Researcher: The target is a DUF7693 domain-containing protein from Pseudomonas: MPTLLSREVYQQLRDAAMGVRTLQLVQQHQLDGQRWVDIDGWQLLLDFEGDRLHHCEHCRHPDGREGSLDTWQRYGTNPVSLLSTWEMAQIEQLLRQKPTGACVTQPA

The starting nanobody, numbered sequentially like the target, is: QVQLVESGGGSVQAGGSLRLSCAASGRTSSLRFMAWFRQAPGKERENVAVIYFDDGILYYAESVKGRFTISRDNAKNTVYLQMNSLKPEDTAVYYCAAISIDSRREHYGGGIDYWGQGTQVTVSS

Here is the predicted structure of the unmutated complex.
């Protein structure tokens, strides 16, 4: 099964930034600066410096395909590096507006 | 540097239509997307529609989906917003916006690179 490409993950993040896919904070404080995020069933480990999105460490697609920072850096570019500053800011804003992590159920 | 000029705003009764145009000039070959935003009195400016230049994918706010259409002519320097079935809640100043291909976060910025001056759309009952 092929690994997730950086631009596939970028597209998922872009769709979330544009509001056509639902972004949910799943877990925070597991590691300093890292947050698990769900975007329509995709699980992303996003790394932050403060409230600023820095990179994507890992992503798992619902079909089982995965990608990680090590793979993307070897053969291309980190998915977050493909986002414009506005797209990154939209994601950061969405995460600031969500209730805190594991205690929150997704509205239907 | 890119300059954006909107046109086509005006007054219309509910149920009517308007078509907005945004002409881009300057270094337009470096744009990633163009978009329409709107701001009603006392509300925050909101994204209405986006067209990406590399793949042509379109995005719409839920409140306008099915009623508004963003499009771009073959020259790639003008985008349009066709607004059908207008409602009083669509009353706002509509702004054209654009983002360049090469954006960096060296200064922790997150804004739109270019804005037009805005065009008023008023929808009366």
């Amino acid at each position: 099964m092929p690994t997730l490409l950086s631009r596939e993950v970028y597209q998922q993040l872009r769709d979330a930034a544009m509001g056509v896919r639902t972004l949910q904070l799943v877990q925070q404080h597991q590691l300093d600066g890292q947050r698990w995020v769900d975007i329509d069933g995709w699980q992303l480990l996003l790394d932050f410096e403060g409230d600023r999105l820095h990179h994507c460490e890992h992503c798992r697609h619902p079909d089982g395909r995965e990608g990680s920072l090590d793979t993307w850096q070897r053969y291309g570019t980190n998915p977050v590096s493909l986002l414009s500053t506005w797209e990154m800011a939209q994601i950061e804003q969405l995460l600031r507006q969500k209730p805190t992590g594991a205690c929150v159920t997704q509205p239907a | 540097q890119v300059q954006l000029v909107e046109s086509g705003g005006g007054s219309v009764q509910a149920g009517g239509s308007l078509r907005l145009s945004c002409a881009a000039s300057g270094r337009t070959s470096s744009l990633r997307f163009m978009a329409w935003f709107r701001q009603a009195p006392g509300k925050e400016r909101e994204n209405v529609a986006v067209i990406y230049f590399d793949d042509g994918i379109l995005y719409y706010a839920e409140s306008v989906k099915g009623r508004f259409t963003i499009s771009r002519d073959n020259a790639k320097n003008t985008v349009y917003l066709q607004m059908n079935s207008l409602k009083p809640e669509d009353t706002a100043v509509y702004y054209c916006a654009a983002i360049s291909i090469d954006s960096r976060r060296e200064h922790y910025g997150g804004g739109i690179d270019y804005w037009g001056q805005g065009t008023q759309v008023t929808v009366s009952s």

Modeller: All structures and binding effects here are predictions, and none of these binders has been made or tested.

Researcher: What does I99->M + G111->V do in the binder's CDR3?

Modeller: It gives a predicted gain and becomes the baseline. I99 rests against the target's W86, and the longer, flexible methionine keeps that contact while reaching S84. Position 111 only grazes the target either way. Better coverage around W86 may explain the gain, though neither replacement is isolated.

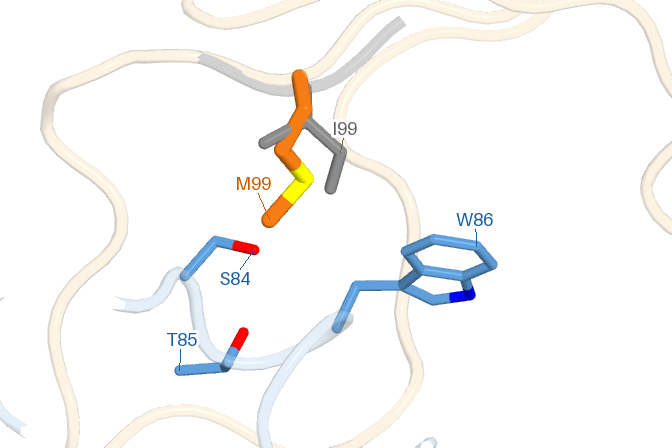
I99->M beside target S84, T85 and W86, with the old side chain gray, the new one orange and the target blue. Throughout, dashed lines are the polar contacts of just the one model drawn; a bond that most other predictions lack is treated as absent in the text.

Researcher: What about M99->E + H107->Y?

Modeller: The predicted loss is large. Glutamate hydrogen-bonds to the target's S84 but gives up methionine's packing against W86, probably a poor trade beside an aromatic ring. Binder position 107 also loses its faint contact with target T85.

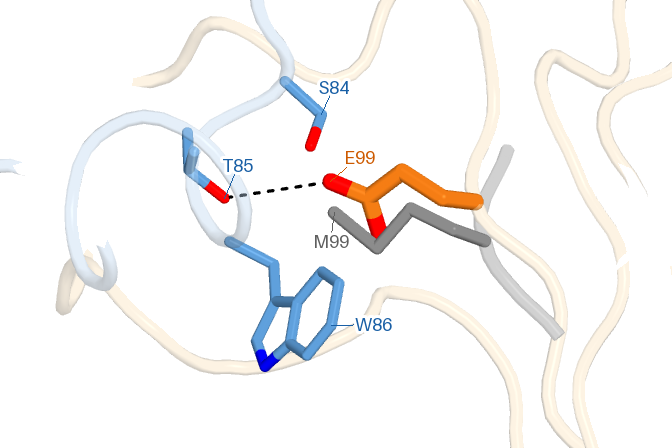
M99->E with target S84, T85 and W86.

Researcher: How does F33->L + D54->I + I112->K fare?

Modeller: It comes out far behind in the prediction, with no reliable placement on the target. In the baseline, binder F33 in CDR1 and I112 in CDR3 lie against target W86, while D54 in CDR2 forms salt bridges with target R7 and R14. Losing a ring, removing an acid or putting charge beside the tryptophan could each be responsible.

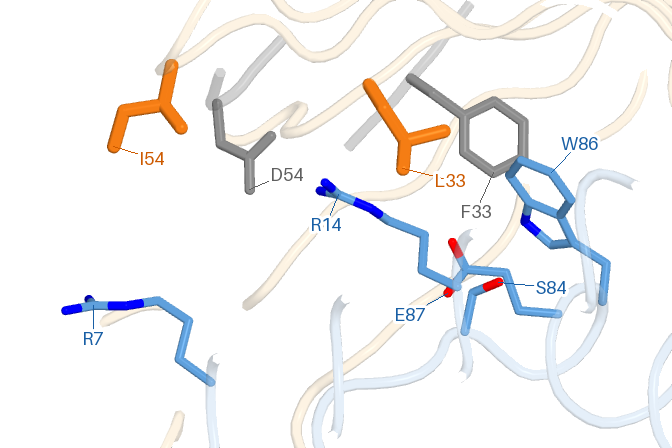
F33->L and D54->I with target R7, R14, S84, W86 and E87.

Researcher: And Y108->F + G110->P, in CDR3?

Modeller: These are predicted to be tolerated, without advantage, so the baseline stays. Neither ring at 108 holds a steady contact here, and proline, like glycine, only skims the target. Binder V111 gains a backbone hydrogen bond to target T85 and contact with W86, to no net benefit.

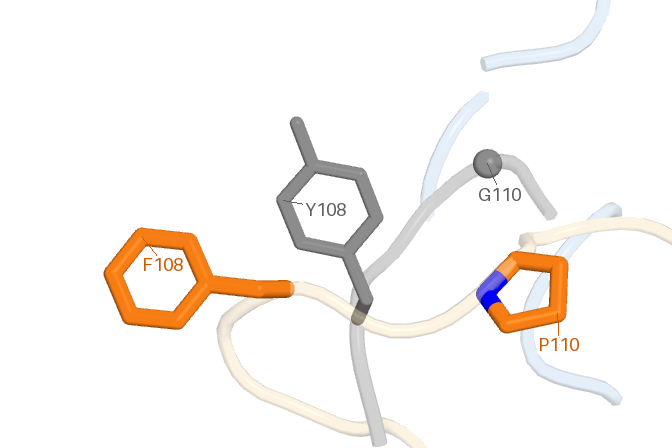
G110->P and Y108->F, with the old binder overlaid on the new pose.

Researcher: What happens with Y52->T + S103->T?

Modeller: They are predicted to be very damaging, leaving the pose uncertain. Binder Y52 in CDR2 lies against target R14, M18 and E87 and hydrogen-bonds to E87, a span threonine is probably too short to cover. S103 in CDR3 has only marginal contacts, so I suspect the lost tyrosine.

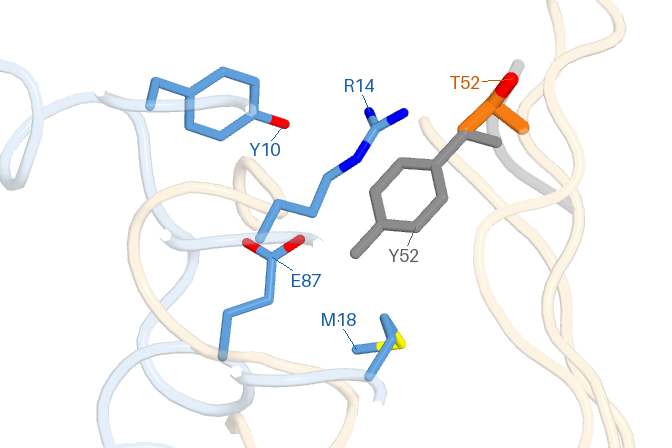
Y52->T overlaid on the earlier pose, with target Y10, R14, M18 and E87.

Researcher: What about R105->P + G109->D?

Modeller: This design falls far behind in the prediction. Both CDR3 positions lose their light contacts, the pose shifts, and binder R32 loses its salt bridge to target E87. Adding proline and removing glycine both restrict the backbone, which may disturb the loop's shape.

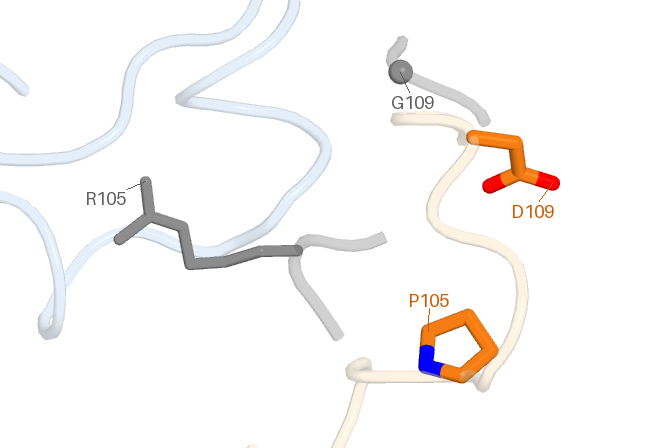
R105->P and G109->D, with the old binder overlaid on the new pose.

Researcher: What comes of S103->D + H107->D + V111->E?

Modeller: A predicted gain, and all three carry forward. Where serine only brushes the target, D103 settles against S84 and T85 and hydrogen-bonds to T85's backbone and side chain, as suits a carboxylate. Binder D107 has no steady contact, E111 just grazes target W86, and binder R32 loses its salt bridge to target E87. The credit belongs to the combination.

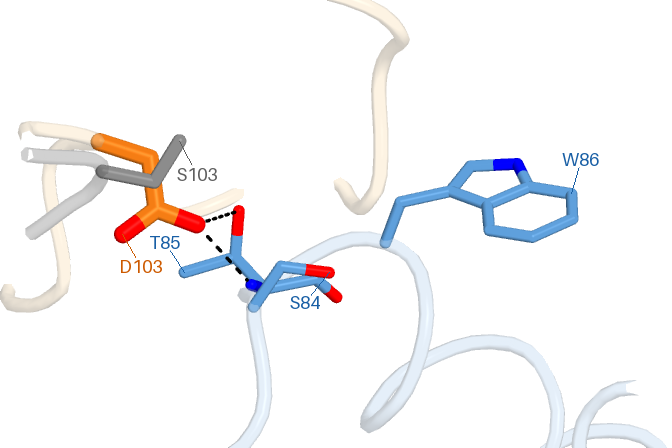
S103->D with target S84, T85 and W86.

Researcher: How about D54->H + I112->V?

Modeller: The prediction shows a large loss and no dependable pose. Histidine lacks the negative charge that pairs binder D54 with target R7 and R14, and valine offers less surface to target W86. Either could matter.

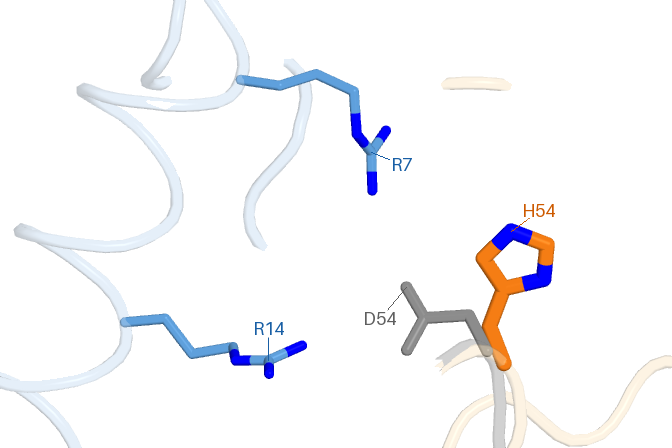
D54->H overlaid on the earlier pose, with target R7 and R14.

Researcher: And R104->L + E111->S, in CDR3?

Modeller: These are predicted to be strongly damaging. The old residues only brush target T85 and W86, respectively, and the new ones hold no steady contact. Yet the pose shifts, and binder Y59 in CDR2 loses its hydrogen bonds to target Q11 and R14 and its packing against R14. The local contacts do not explain that distant effect.

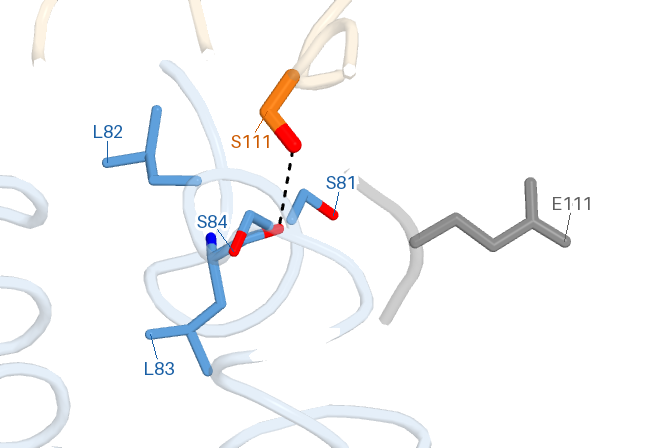
E111->S, with the old binder overlaid on the new pose, near target S81, L82, L83 and S84.

Researcher: What does D54->E + M99->W do?

Modeller: It brings a large predicted loss, and the binder cannot be placed reliably. Glutamate keeps the charge facing target R7 and R14 but changes the reach. Tryptophan may be too bulky where methionine fits against target S84 and W86.

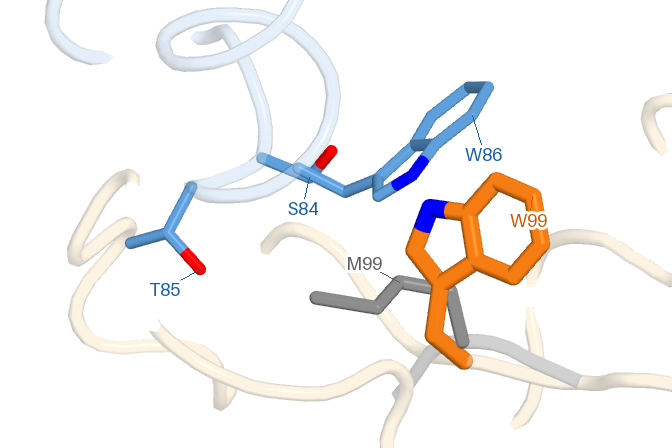
M99->W overlaid on the earlier pose, with target S84, T85 and W86.

Researcher: What about I57->L + Y59->E, in CDR2?

Modeller: The design comes out far behind in the prediction, again without a trustworthy pose. Binder I57 is peripheral, but Y59 hydrogen-bonds to target Q11, R14 and D15 and covers R14, D15, M18 and V20. Glutamate would remove that broad ring and put negative charge near D15, making it the likelier cause.

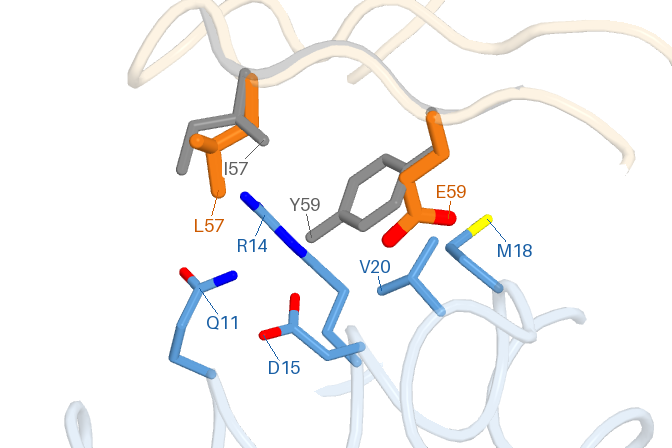
Y59->E and I57->L overlaid on the earlier pose, with target Q11, R14, D15, M18 and V20.

Researcher: How does D54->F + R105->Y fare?

Modeller: It gives a predicted loss. F54 leans against target R7 and Y10 in place of the salt bridges. In this baseline, binder R105 touches target S81 and hydrogen-bonds to L83's backbone, whereas tyrosine meets M88 instead. Binder Y59 also loses its bond to target Q11. The new packing apparently does not repay the lost polar contacts.

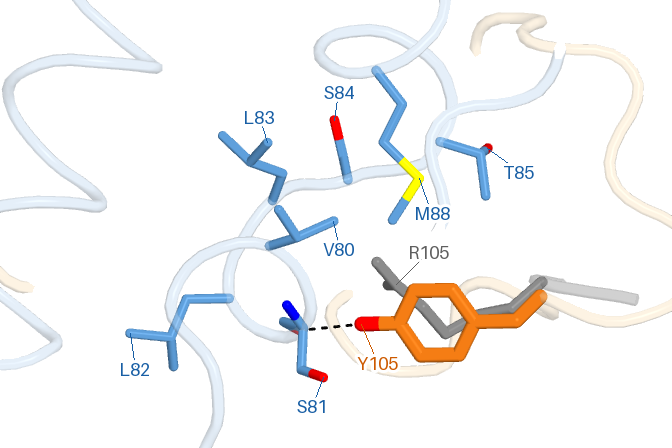
R105->Y with target V80, S81, L82, L83, S84, T85 and M88.

Researcher: And D54->P + R104->E + Y108->P?

Modeller: The predicted loss is large, and the pose is unresolved. Binder Y108 now lies against target R52, T85 and M88, hydrogen-bonding to E92 and, through its backbone, to R52. Proline cannot reproduce that reach. The design also removes D54's acid and reverses the charge at 104, so the causes cannot be separated.

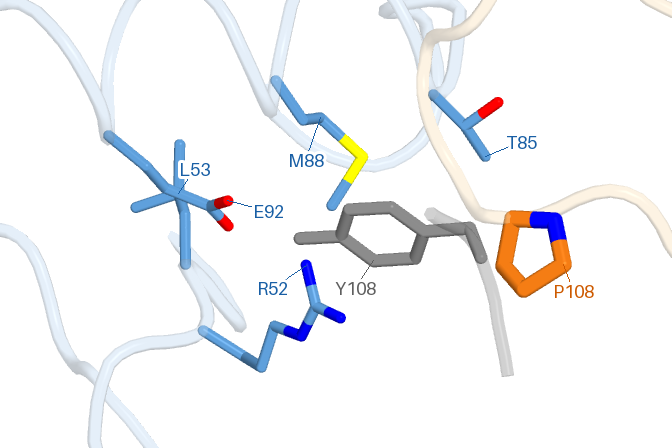
Y108->P overlaid on the earlier pose, with target R52, L53, T85, M88 and E92.

Researcher: What happens with R32->Y + I101->K?

Modeller: This comes out ahead in the prediction and becomes the baseline. Binder R32 in CDR1 touches target S84 and hydrogen-bonds to L82's backbone. Tyrosine trades that bond for bonds to target Y10 and E87, with its ring against S84 and E87. Binder Y108 loses its backbone bond to target R52. Position 101 in CDR3 has no steady contact either way, so Y32 is the likelier contributor.

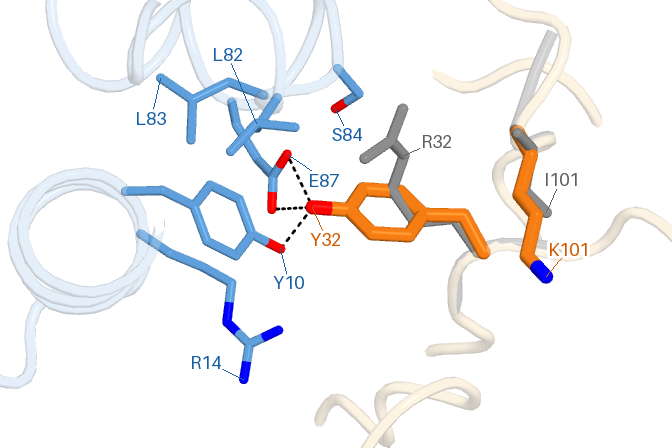
R32->Y and I101->K with target Y10, R14, L82, L83, S84 and E87.

Researcher: What about Y32->A + M99->E + K101->A?

Modeller: Together they are predicted to be very damaging. A32 loses the tyrosine's contacts, and 101 still has none. E99 hydrogen-bonds to target S84 and W86's backbone but again fails to pack against the tryptophan. Binder D103 also loses its bond to target T85's side chain. Added hydrogen bonds at 99 seem unable to offset these losses.

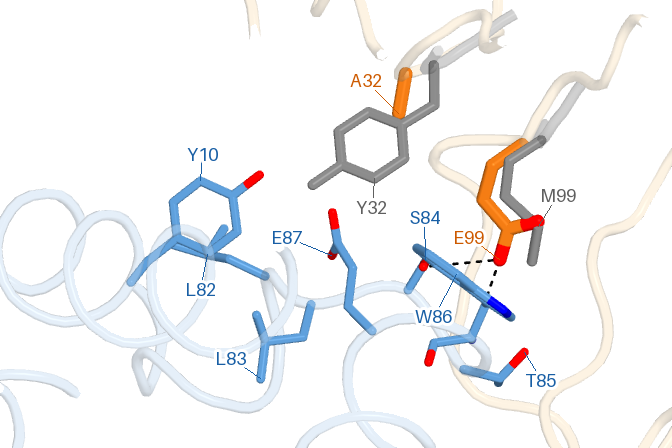
M99->E and Y32->A with target Y10, L82, L83, S84, T85, W86 and E87.

Researcher: And L58->I + D103->S?

Modeller: The prediction is essentially unchanged, and the baseline stays. Position 58 in CDR2 has no steady contact with either residue. Serine gives up D103's contacts with target T85, and binder Y59 stops resting against target R14. D103's hydrogen bonds therefore look dispensable here, which cautions against crediting them with the earlier gain.

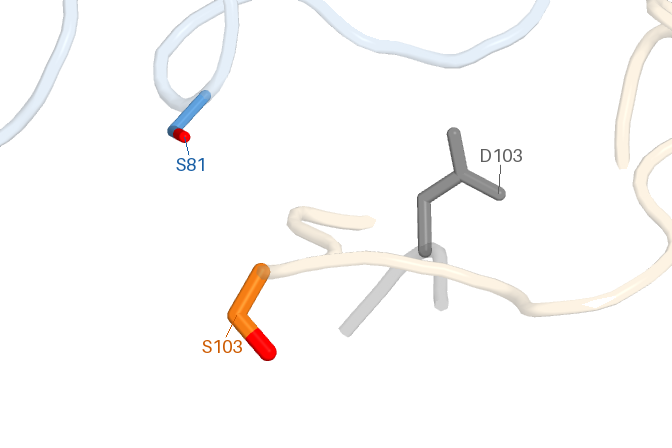
D103->S, with the old binder overlaid on the new pose, near target S81.

Researcher: What does Y52->T + G110->D do?

Modeller: It produces a large predicted loss and a different pose. T52 gives up the tyrosine's contacts and only grazes target S81. Binder G110 hydrogen-bonds to target T85 through its backbone, whereas D110 ends up against target L5 and S6, bonding to the backbone of S6 and R7. Both designs with T52 lose the baseline's pose, suggesting the tyrosine anchors it.

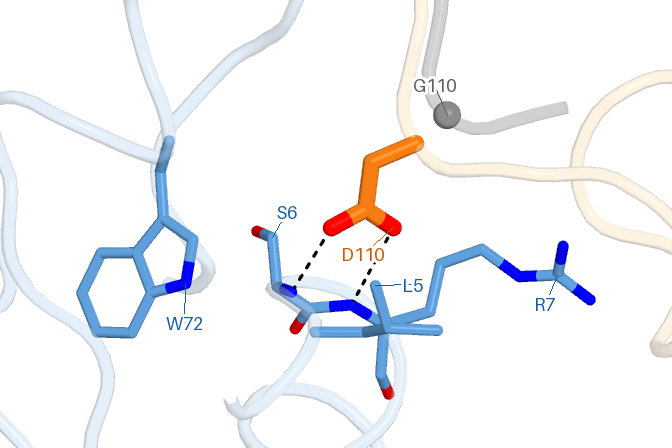
G110->D, with the old binder overlaid on the new pose, near target L5, S6, R7 and W72.

Researcher: Which design is best overall?

Modeller: The one carrying R32->Y + I99->M + I101->K + S103->D + H107->D + G111->E. It comes out far ahead of the start in the prediction, with a confidently modelled interface.

Its sequence is: QVQLVESGGGSVQAGGSLRLSCAASGRTSSLYFMAWFRQAPGKERENVAVIYFDDGILYYAESVKGRFTISRDNAKNTVYLQMNSLKPEDTAVYYCAAMSKDDRREDYGGEIDYWGQGTQVTVSS

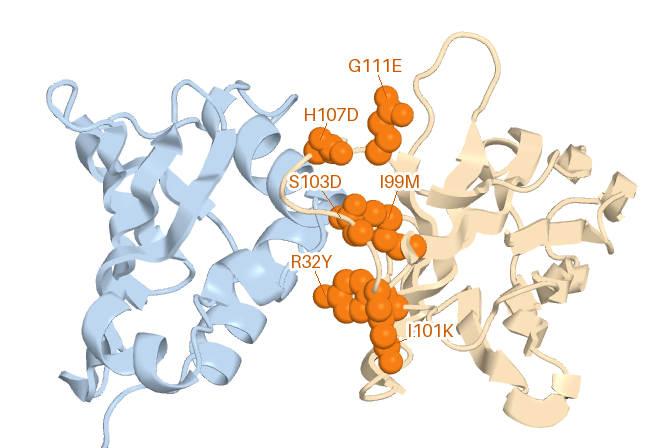
The whole final complex, with the target pale blue, the binder pale orange and side chains that differ from the start as orange spheres.

Researcher: What does this target want from a binder?

Modeller: The predictions favor nonpolar side chains around target W86, supplied by binder F33, framework F37, M99 and I112. Along the target helix carrying R14 and M18, they favor binder Y52 and Y59, which combine packing with hydrogen bonds. V50 adds contact with M18, and the acids D54 and D55 pair with R14.

Binder Y32 links target Y10 and E87, and Y108 spans target R52, T85 and E92, although phenylalanine is tolerated in an earlier pose where 108 is disengaged. Binder G110 and D103 hydrogen-bond to target T85, but serine serves about as well at 103.

Because replacements come in groups, individual causes remain inferences. The predictions disfavor designs that shrink the tyrosines at 32, 52 or 59, replace D54, or put glutamate or tryptophan at 99. They also favor care in CDR3, where changing residues that scarcely meet the target can shift the pose.